Designing a minibinder against PtsN

The target is PtsN, a phosphotransferase IIA-like nitrogen-regulatory protein from Phyllobacterium: MKLADYIKPENVIPNLDVSSKTQVLQAMSASASQLAAVPADTILNALLKRENLGSTGVGQGVALPLTRIAGISRPVAMIARLKQPIDFESIDGKQVDIVFLSLTPDEEPNKHLNVLACVSRKLRAPGVLDQMRAAKDAASLYSCFIEEL

The starting binder has 74 residues: SKKVDRKVDRVVDFMFKHYNEDEIAENLPPIIFQAIFIVSLLTGDNDSDDLEVLEKASKKAQKKVKKIRKEKNQ

Co-folded model of the target and the binder:
Amino acid sequence: MKLADYIKPENVIPNLDVSSKTQVLQAMSASASQLAAVPADTILNALLKRENLGSTGVGQGVALPLTRIAGISRPVAMIARLKQPIDFESIDGKQVDIVFLSLTPDEEPNKHLNVLACVSRKLRAPGVLDQMRAAKDAASLYSCFIEEL
Amino acid sequence: SKKVDRKVDRVVDFMFKHYNEDEIAENLPPIIFQAIFIVSLLTGDNDSDDLEVLEKASKKAQKKVKKIRKEKNQ
């Protein structure tokens, strides 16, 4: 699977101006709502329910909010680089500036593990987060993410 | 391989250390996604096939959920 089959340039927000975890999730849910054709509040409520189990901040400035959403037939993903790092209650105590939001179809959730594996490897690849942080615009940020390793 | 199997065990152990069986059953994709990312950072193991690890850990976690639920019903 190629990451370009999963995420498109319009799914990238290069300078998201927010100051809290809730504001991040609100803004990204609004954008994802248009891509998924699902009400923004439905997406937001599902993401907040997931966050209540424990933060999706996984370390090194990265958060991976992911939830299942009924009514979509394929995964929807978004990347946001935050204008300012924020507290996301990450496991390593560091603030977050890169957020990868993922919505998965409610049917056969294990069918989508290959997408998650690809994303995980990309975000952990040497230099990729540094390149994403240094990107000048959405197109450059997208190119850094989809470039084959 | 033994390296992949050790990572699978670490991923599953992380999941059950931080979540109960019902949370895991209802939220498997986001929980396992978080777990593989964190375990990879903590161990420095970036060489294992993530898809193989995720698939094996998913199966092992689901089996462990069933076992725990069965024991609670006894």
């Amino acid at each position: 699977m190629k990451l370009a089959d999963y995420i498109k340039p319009e799914n990238v927000i290069p300078n998201l101006d927010v100051s809290s975890k809730t504001q991040v999730l609100q803004a990204m849910s609004a954008s994802a709502s248009q891509l998924a054709a699902v009400p923004a509040d439905t997406i937001l409520n599902a993401l907040l329910k997931r966050e209540n189990l424990g933060s999706t901040g996984v370390g090194q400035g990265v958060a991976l909010p992911l939830t299942r959403i009924a009514g979509i037939s394929r995964p929807v993903a978004m990347i946001a680089r935050l204008k300012q790092p924020i507290d996301f209650e990450s496991i390593d105590g560091k603030q977050v500036d890169i957020v990868f939001l993922s919505l998965t179809p409610d049917e056969e959730p294990n069918k989508h593990l290959n997408v998650l594996a690809c994303v995980s490897r990309k975000l952990r690849a040497p230099g990729v987060l540094d390149q994403m942080r240094a990107a000048k615009d959405a197109a450059s940020l997208y190119s850094c993410f989809i470039e084959e390793l | 391989s033994k390296k992949v199997d050790r990572k699978v065990d670490r991923v599953v152990d992380f999941m059950f250390k931080h979540y109960n069986e019902d949370e895991i059953a209802e939220n498997l994709p986001p929980i396992i996604f978080q777990a593989i990312f964190i375990v990879s950072l903590l161990t420095g193991d970036n060489d294992s096939d993530d898809l193989e690890v995720l698939e094996k850990a998913s199966k092992k976690a689901q089996k462990k959920v069933k076992k725990i639920r069965k024991e609670k019903n006894q």

The binder's second helix lies across a hydrophobic patch formed by target Val58, Leu64, Leu66 and Leu116, flanked by target Arg50 and Arg124. Its third helix rests against target Leu113 and Ala117. All structures and binding outcomes here are computer predictions, not measurements.

1. Problem: Binder Pro29, in the second helix, touches target Pro109. If the starting design acquires leucine in its place, which way does binding move? Solution: Upward, by prediction, and this variant becomes the current lead. Leu29 keeps that contact and adds target Thr104, Leu113 and Leu116, probably covering hydrophobic surface that proline cannot reach.

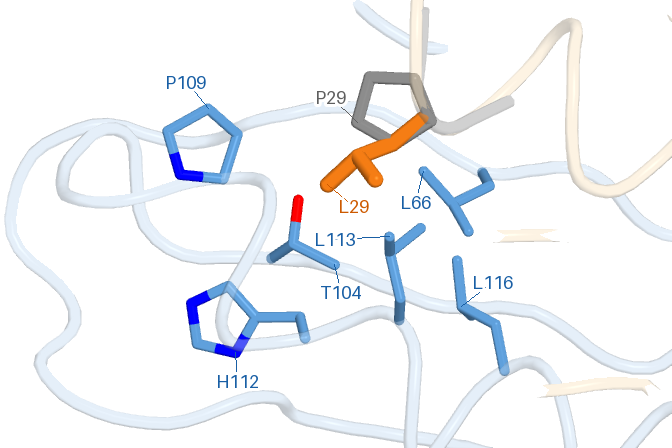
Leucine (orange) in place of binder Pro29 (gray), with target residues in blue, including Thr104, Pro109, Leu113 and Leu116. Each close-up shows one of several predicted models, with close polar atoms joined by dashes; the description keeps to bonds found in a majority of the models.

2. Problem: Binder Asp50, in the third helix, touches target Ala117, hydrogen-bonds to Ser120 and forms a salt bridge with Arg124. Does tyrosine in its place weaken binding? Solution: Yes, predicted binding falls sharply. No reliable complex emerges, likely because a bulky, neutral ring cannot replace a compact carboxylate paired with arginine.

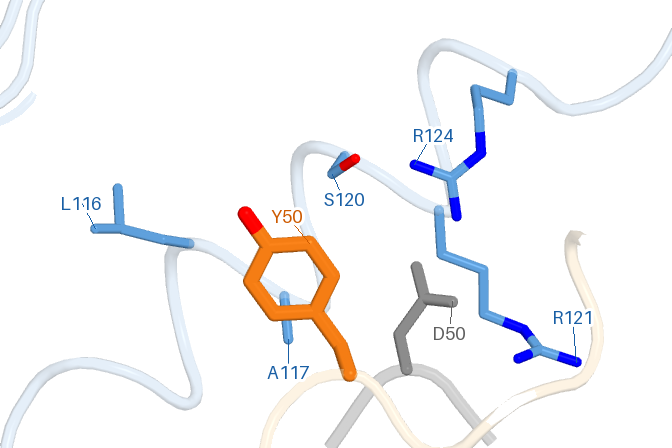
Tyrosine in place of binder Asp50, with target Ala117, Ser120 and Arg124.

3. Problem: Binder Phe33, in the second helix, nestles among target Leu64, Leu66, Leu116, Val119 and Ser120. Where does a variant with tyrosine in its place land relative to the current lead? Solution: Far below it in predicted binding. The binder's placement becomes uncertain, perhaps because this largely nonpolar pocket cannot accommodate an added hydroxyl.

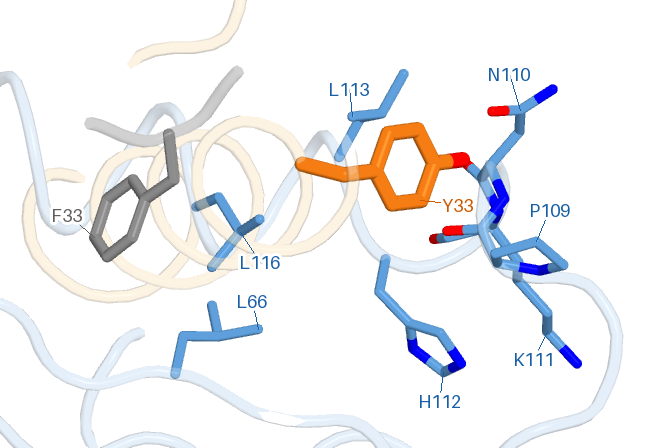
Tyrosine in place of binder Phe33, overlaid on the earlier design's pose, with target Leu66, His112 and Leu116.

4. Problem: Binder Asn46, in the loop after the second helix, hydrogen-bonds to target Arg124 and has a backbone hydrogen bond with Arg121. With tyrosine in its place, is binding tighter or looser than the current lead's? Solution: Much looser, by prediction. There is no dependable structure to inspect, but the ring may be too large to keep those bonds.

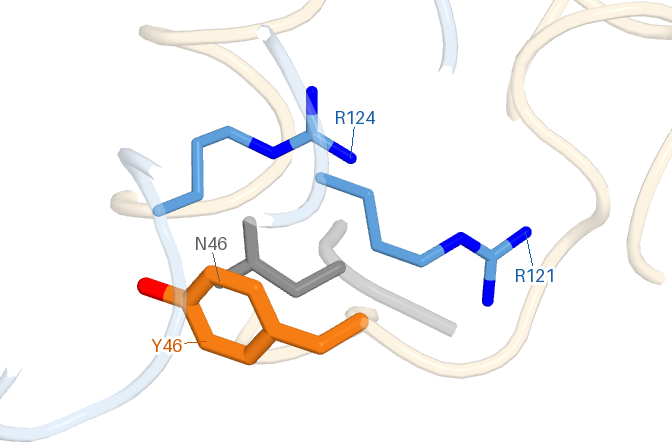
Tyrosine in place of binder Asn46, with target Arg121 and Arg124.

5. Problem: Return to the target pocket lined by Leu64, Leu66 and Leu116. With leucine in place of binder Phe33, does the variant bind more tightly than the current lead? Solution: No, it is predicted to bind far less tightly, with no clear docking position. Leucine is hydrophobic, so the ring's size and flat shape apparently matter too.

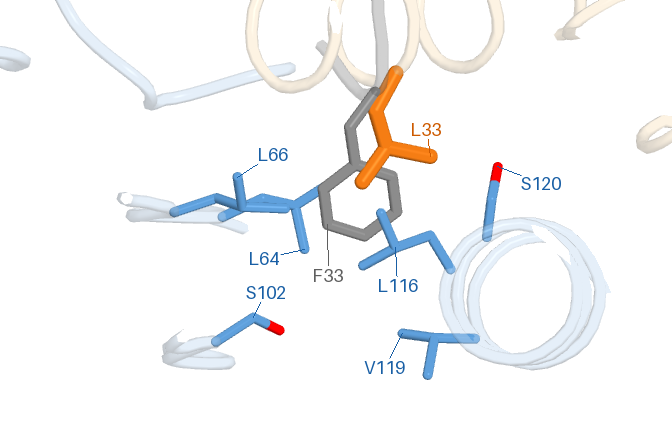
Leucine in place of binder Phe33, with target Leu64, Leu66 and Leu116.

6. Problem: Suppose the current lead takes alanine in place of Phe33, whose ring reaches target Val119 and the pocket's leucines. Which way does binding move? Solution: Steeply downward, the calculation suggests. The binder finds no convincing seat, and a lone methyl group presumably leaves the pocket mostly empty.

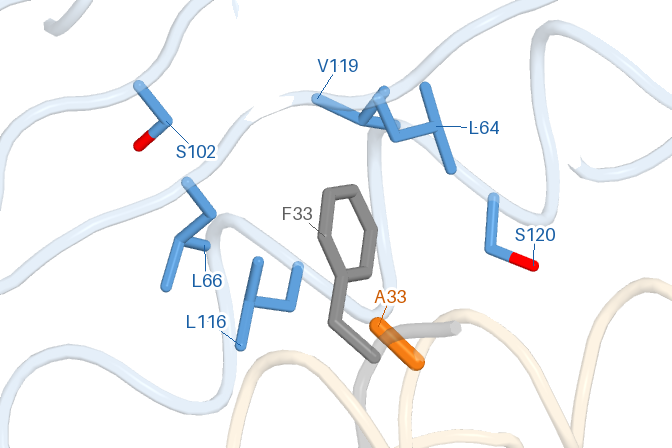
Alanine in place of binder Phe33, with target Leu64, Leu116 and Val119.

7. Problem: At the same pocket, does glycine in place of binder Phe33 weaken binding? Solution: Yes, the predicted loss is large, and the bound arrangement is uncertain. Glycine can destabilize a helix, but since tyrosine, leucine and alanine also fare badly, losing phenylalanine's close fit is the simpler explanation.

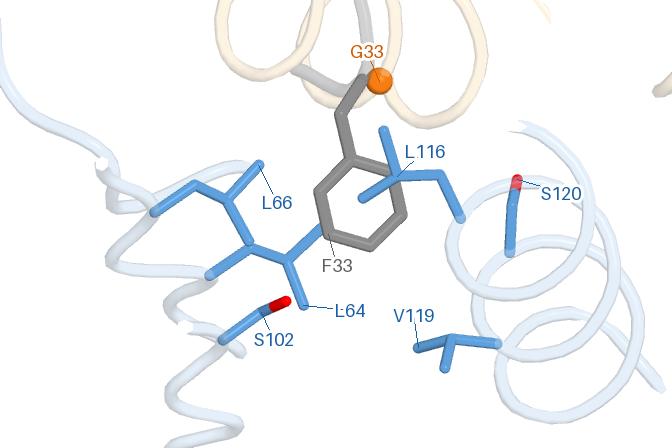
Glycine in place of binder Phe33, with target Leu64, Leu66 and Val119.

8. Problem: Consider tryptophan in place of binder Asn46, the loop residue bonded to target Arg121 and Arg124. Where does this variant land relative to the current lead? Solution: Far below it in the prediction, with no trustworthy contacts to read. As with tyrosine, a large aromatic group seems ill suited to this polar spot.

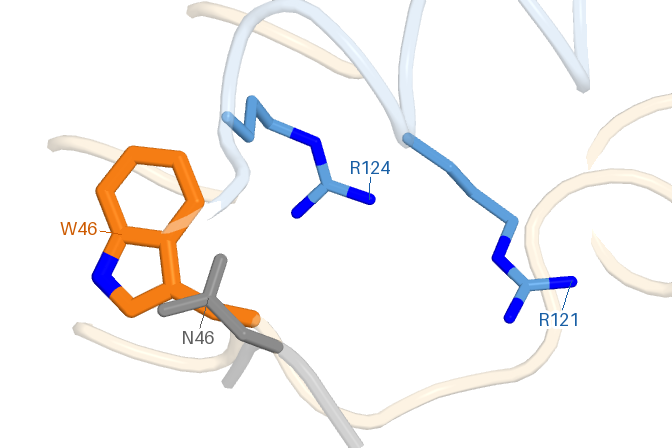
Tryptophan in place of binder Asn46, with target Arg121 and Arg124.

9. Problem: Binder Gln34, in the second helix, touches target Val58 and hydrogen-bonds to Arg50 and the backbone of Ser55. Does threonine in its place make the current lead tighter or looser? Solution: Far looser, as modelled. No well-defined complex results, and threonine is probably too short to reach both polar partners.

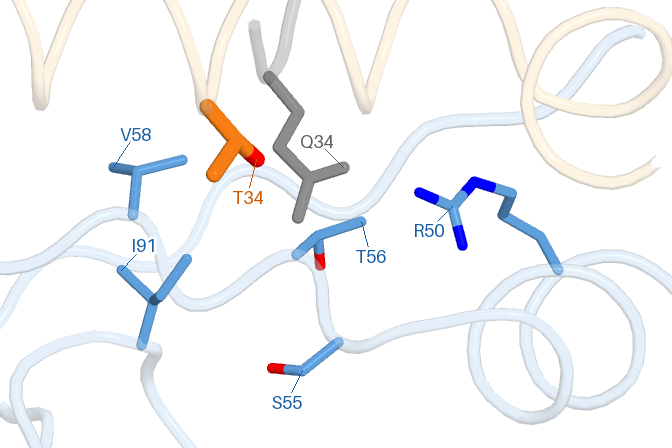
Threonine in place of binder Gln34, with target Arg50, Ser55 and Val58.

10. Problem: Binder Gln62, in the third helix, only grazes target Asn110. With methionine in its place, does the variant bind more tightly than the current lead? Solution: No, less tightly, by prediction. Met62 makes no lasting target contact, while binder Gln34 gains a contact with target Thr56 and loses its bond to the Ser55 backbone. That loss may contribute, but the contacts do not explain how this swap would cause it.

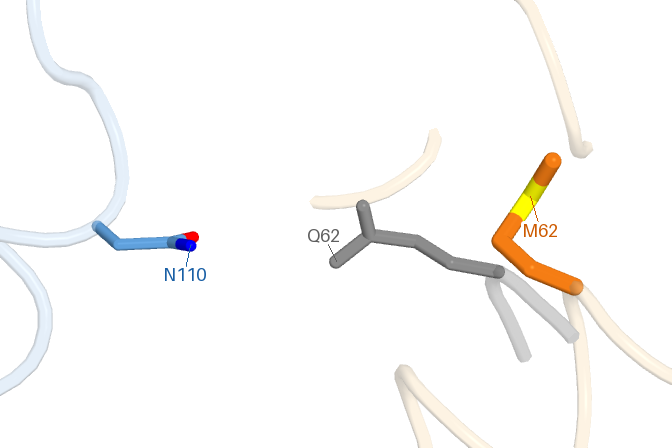
Methionine in place of binder Gln62, with target Asn110.

11. Problem: Imagine the current lead with lysine in place of Gln34, the partner of target Arg50, Ser55 and Val58. Which direction does binding take? Solution: A large drop is predicted. The binder cannot be placed with confidence, plausibly because lysine brings a positive charge up to Arg50 and cannot accept its hydrogen bond.

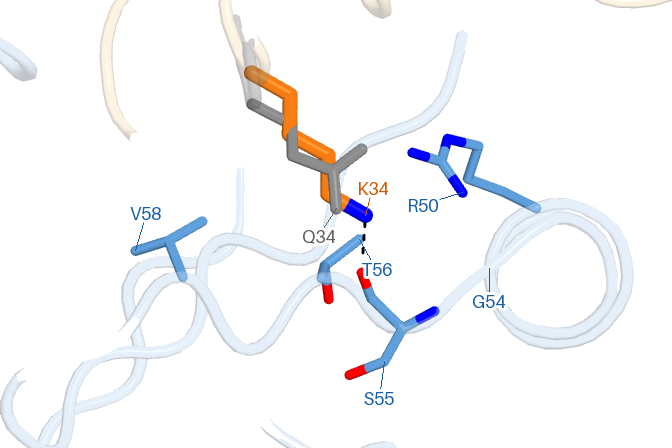
Lysine in place of binder Gln34, with target Arg50, Ser55 and Val58.

12. Problem: Binder Phe37, in the second helix, lies against target Val58, Leu64, Ser120, Leu123 and Arg124. Does valine in its place weaken binding? Solution: No, it greatly strengthens predicted binding, and the swap joins Leu29 in the current lead. Val37 keeps only target Val58, Leu64 and Ser120. Elsewhere, binder Leu28 meets target Pro109, and binder Leu41 leaves target Gln60. The ring may crowd this site, with valine letting the helix settle, though the contacts alone do not explain so large a gain.

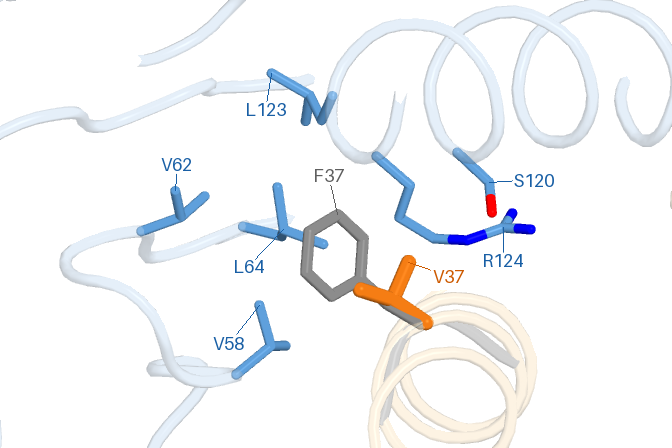
Valine in place of binder Phe37, with target Val58, Leu64, Ser120 and Arg124.

13. Problem: In the current lead, Asn46 hydrogen-bonds to target Arg124. Where does a variant with aspartate in its place land? Solution: About on par in predicted binding, so asparagine stays. Asp46 forms a salt bridge with target Arg124 and a backbone hydrogen bond with Arg121. Given the aromatic swaps, small size and polarity seem to count for more here than charge.

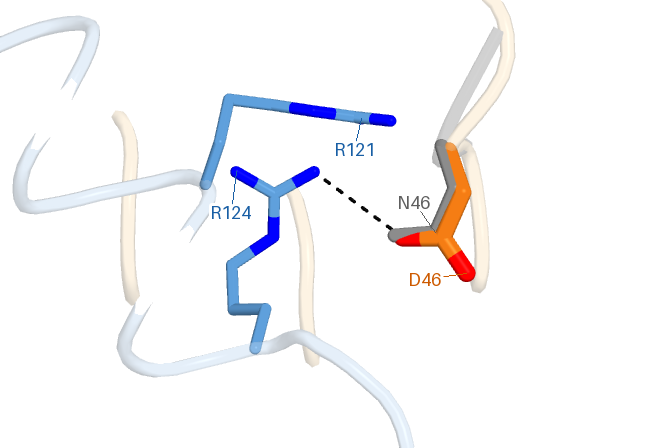
Aspartate in place of binder Asn46, with target Arg121 and Arg124.

14. Problem: Binder Tyr19, in the loop after the first helix, hydrogen-bonds to target Arg50 and leans on Leu53. With leucine in its place, is the variant a tighter or looser binder than the current lead? Solution: It is expected to be much looser, and its position on the target is unresolved. Leucine lacks both the ring and the hydroxyl, and either loss could be responsible.

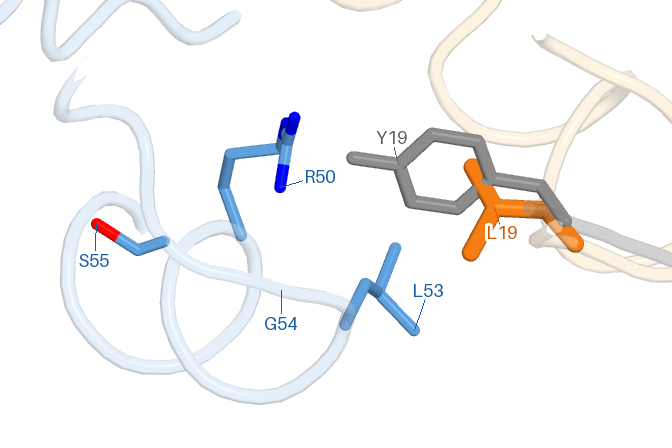
Leucine in place of binder Tyr19, with target Arg50 and Leu53.

15. Problem: Binder Gln34 still bridges target Arg50 and the Ser55 backbone. Does glutamate in its place give tighter binding than the current lead? Solution: No, computed binding is far weaker, with no credible complex. Glutamate has the same reach and could attract arginine, but its carboxylate cannot donate a hydrogen bond. Together with threonine and lysine, it suggests a need for a long side chain that both donates and accepts.

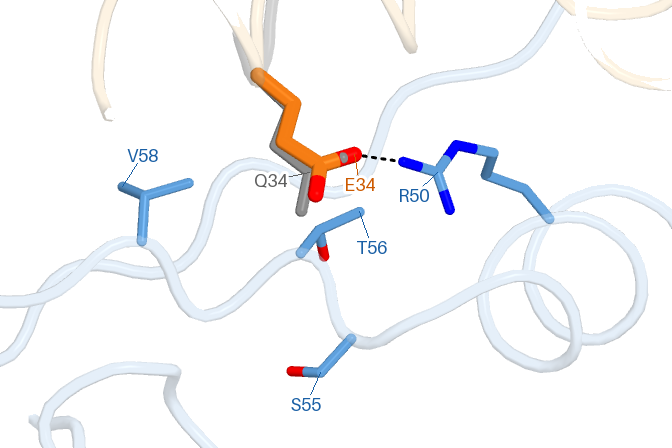
Glutamate in place of binder Gln34, with target Arg50 and Ser55.

16. Problem: Binder Pro30, in the second helix, rests against target Arg50 and Leu66. If the current lead acquires serine in its place, which way does binding move? Solution: Upward, by prediction, and the swap is kept. Ser30 retains both contacts and adds hydrogen bonds to Arg50 and the Leu66 backbone, which likely explain the gain. Binder Tyr19 and Asn27 also close against target Arg50, with Asn27 leaving target Leu53.

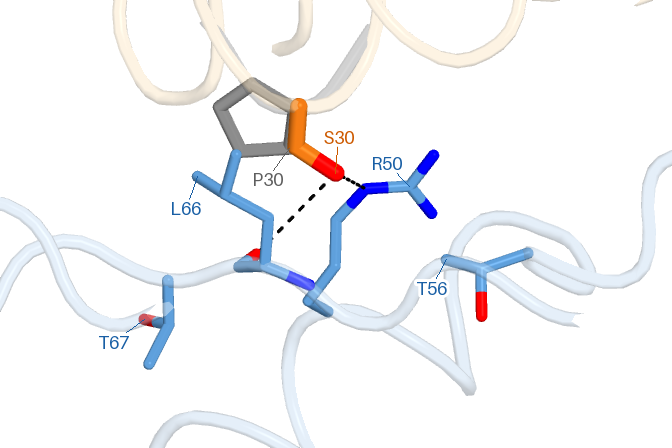
Serine in place of binder Pro30, with target Arg50 and Leu66.

The best design overall carries Leu29, Ser30 and Val37, and is predicted to bind far better than the start: SKKVDRKVDRVVDFMFKHYNEDEIAENLLSIIFQAIVIVSLLTGDNDSDDLEVLEKASKKAQKKVKKIRKEKNQ

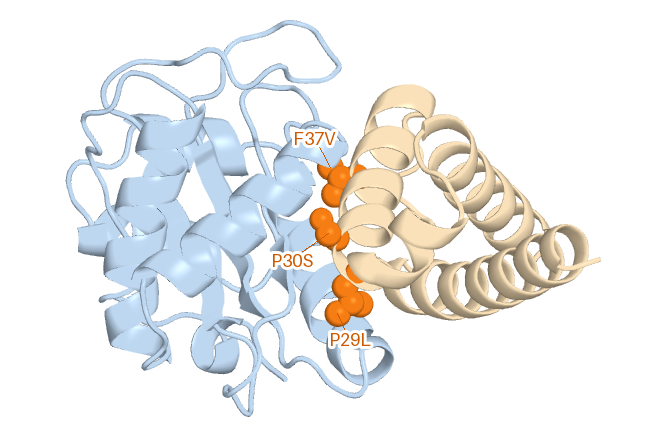
The final complex, with the target pale blue, the binder pale orange and the side chains that differ from the start as orange spheres.

What does PtsN want from a binder? The predictions favor a second helix fitted closely to the hydrophobic patch: phenylalanine at binder position 33, leucine at 29 and compact valine at 37. The ring that suits 33 is disfavored one turn later, so each site needs its own size.

Around target Arg50, they favor hydrogen-bonding partners in binder Tyr19, Ser30 and Gln34. Beside target Arg124, they favor binder Asp50 and a small polar residue, asparagine or aspartate, at 46.

They argue against shrinking or hydroxylating binder Phe33, shortening or charging Gln34, and placing bulky aromatics at 46, tyrosine at 50, leucine at 19 or methionine at 62.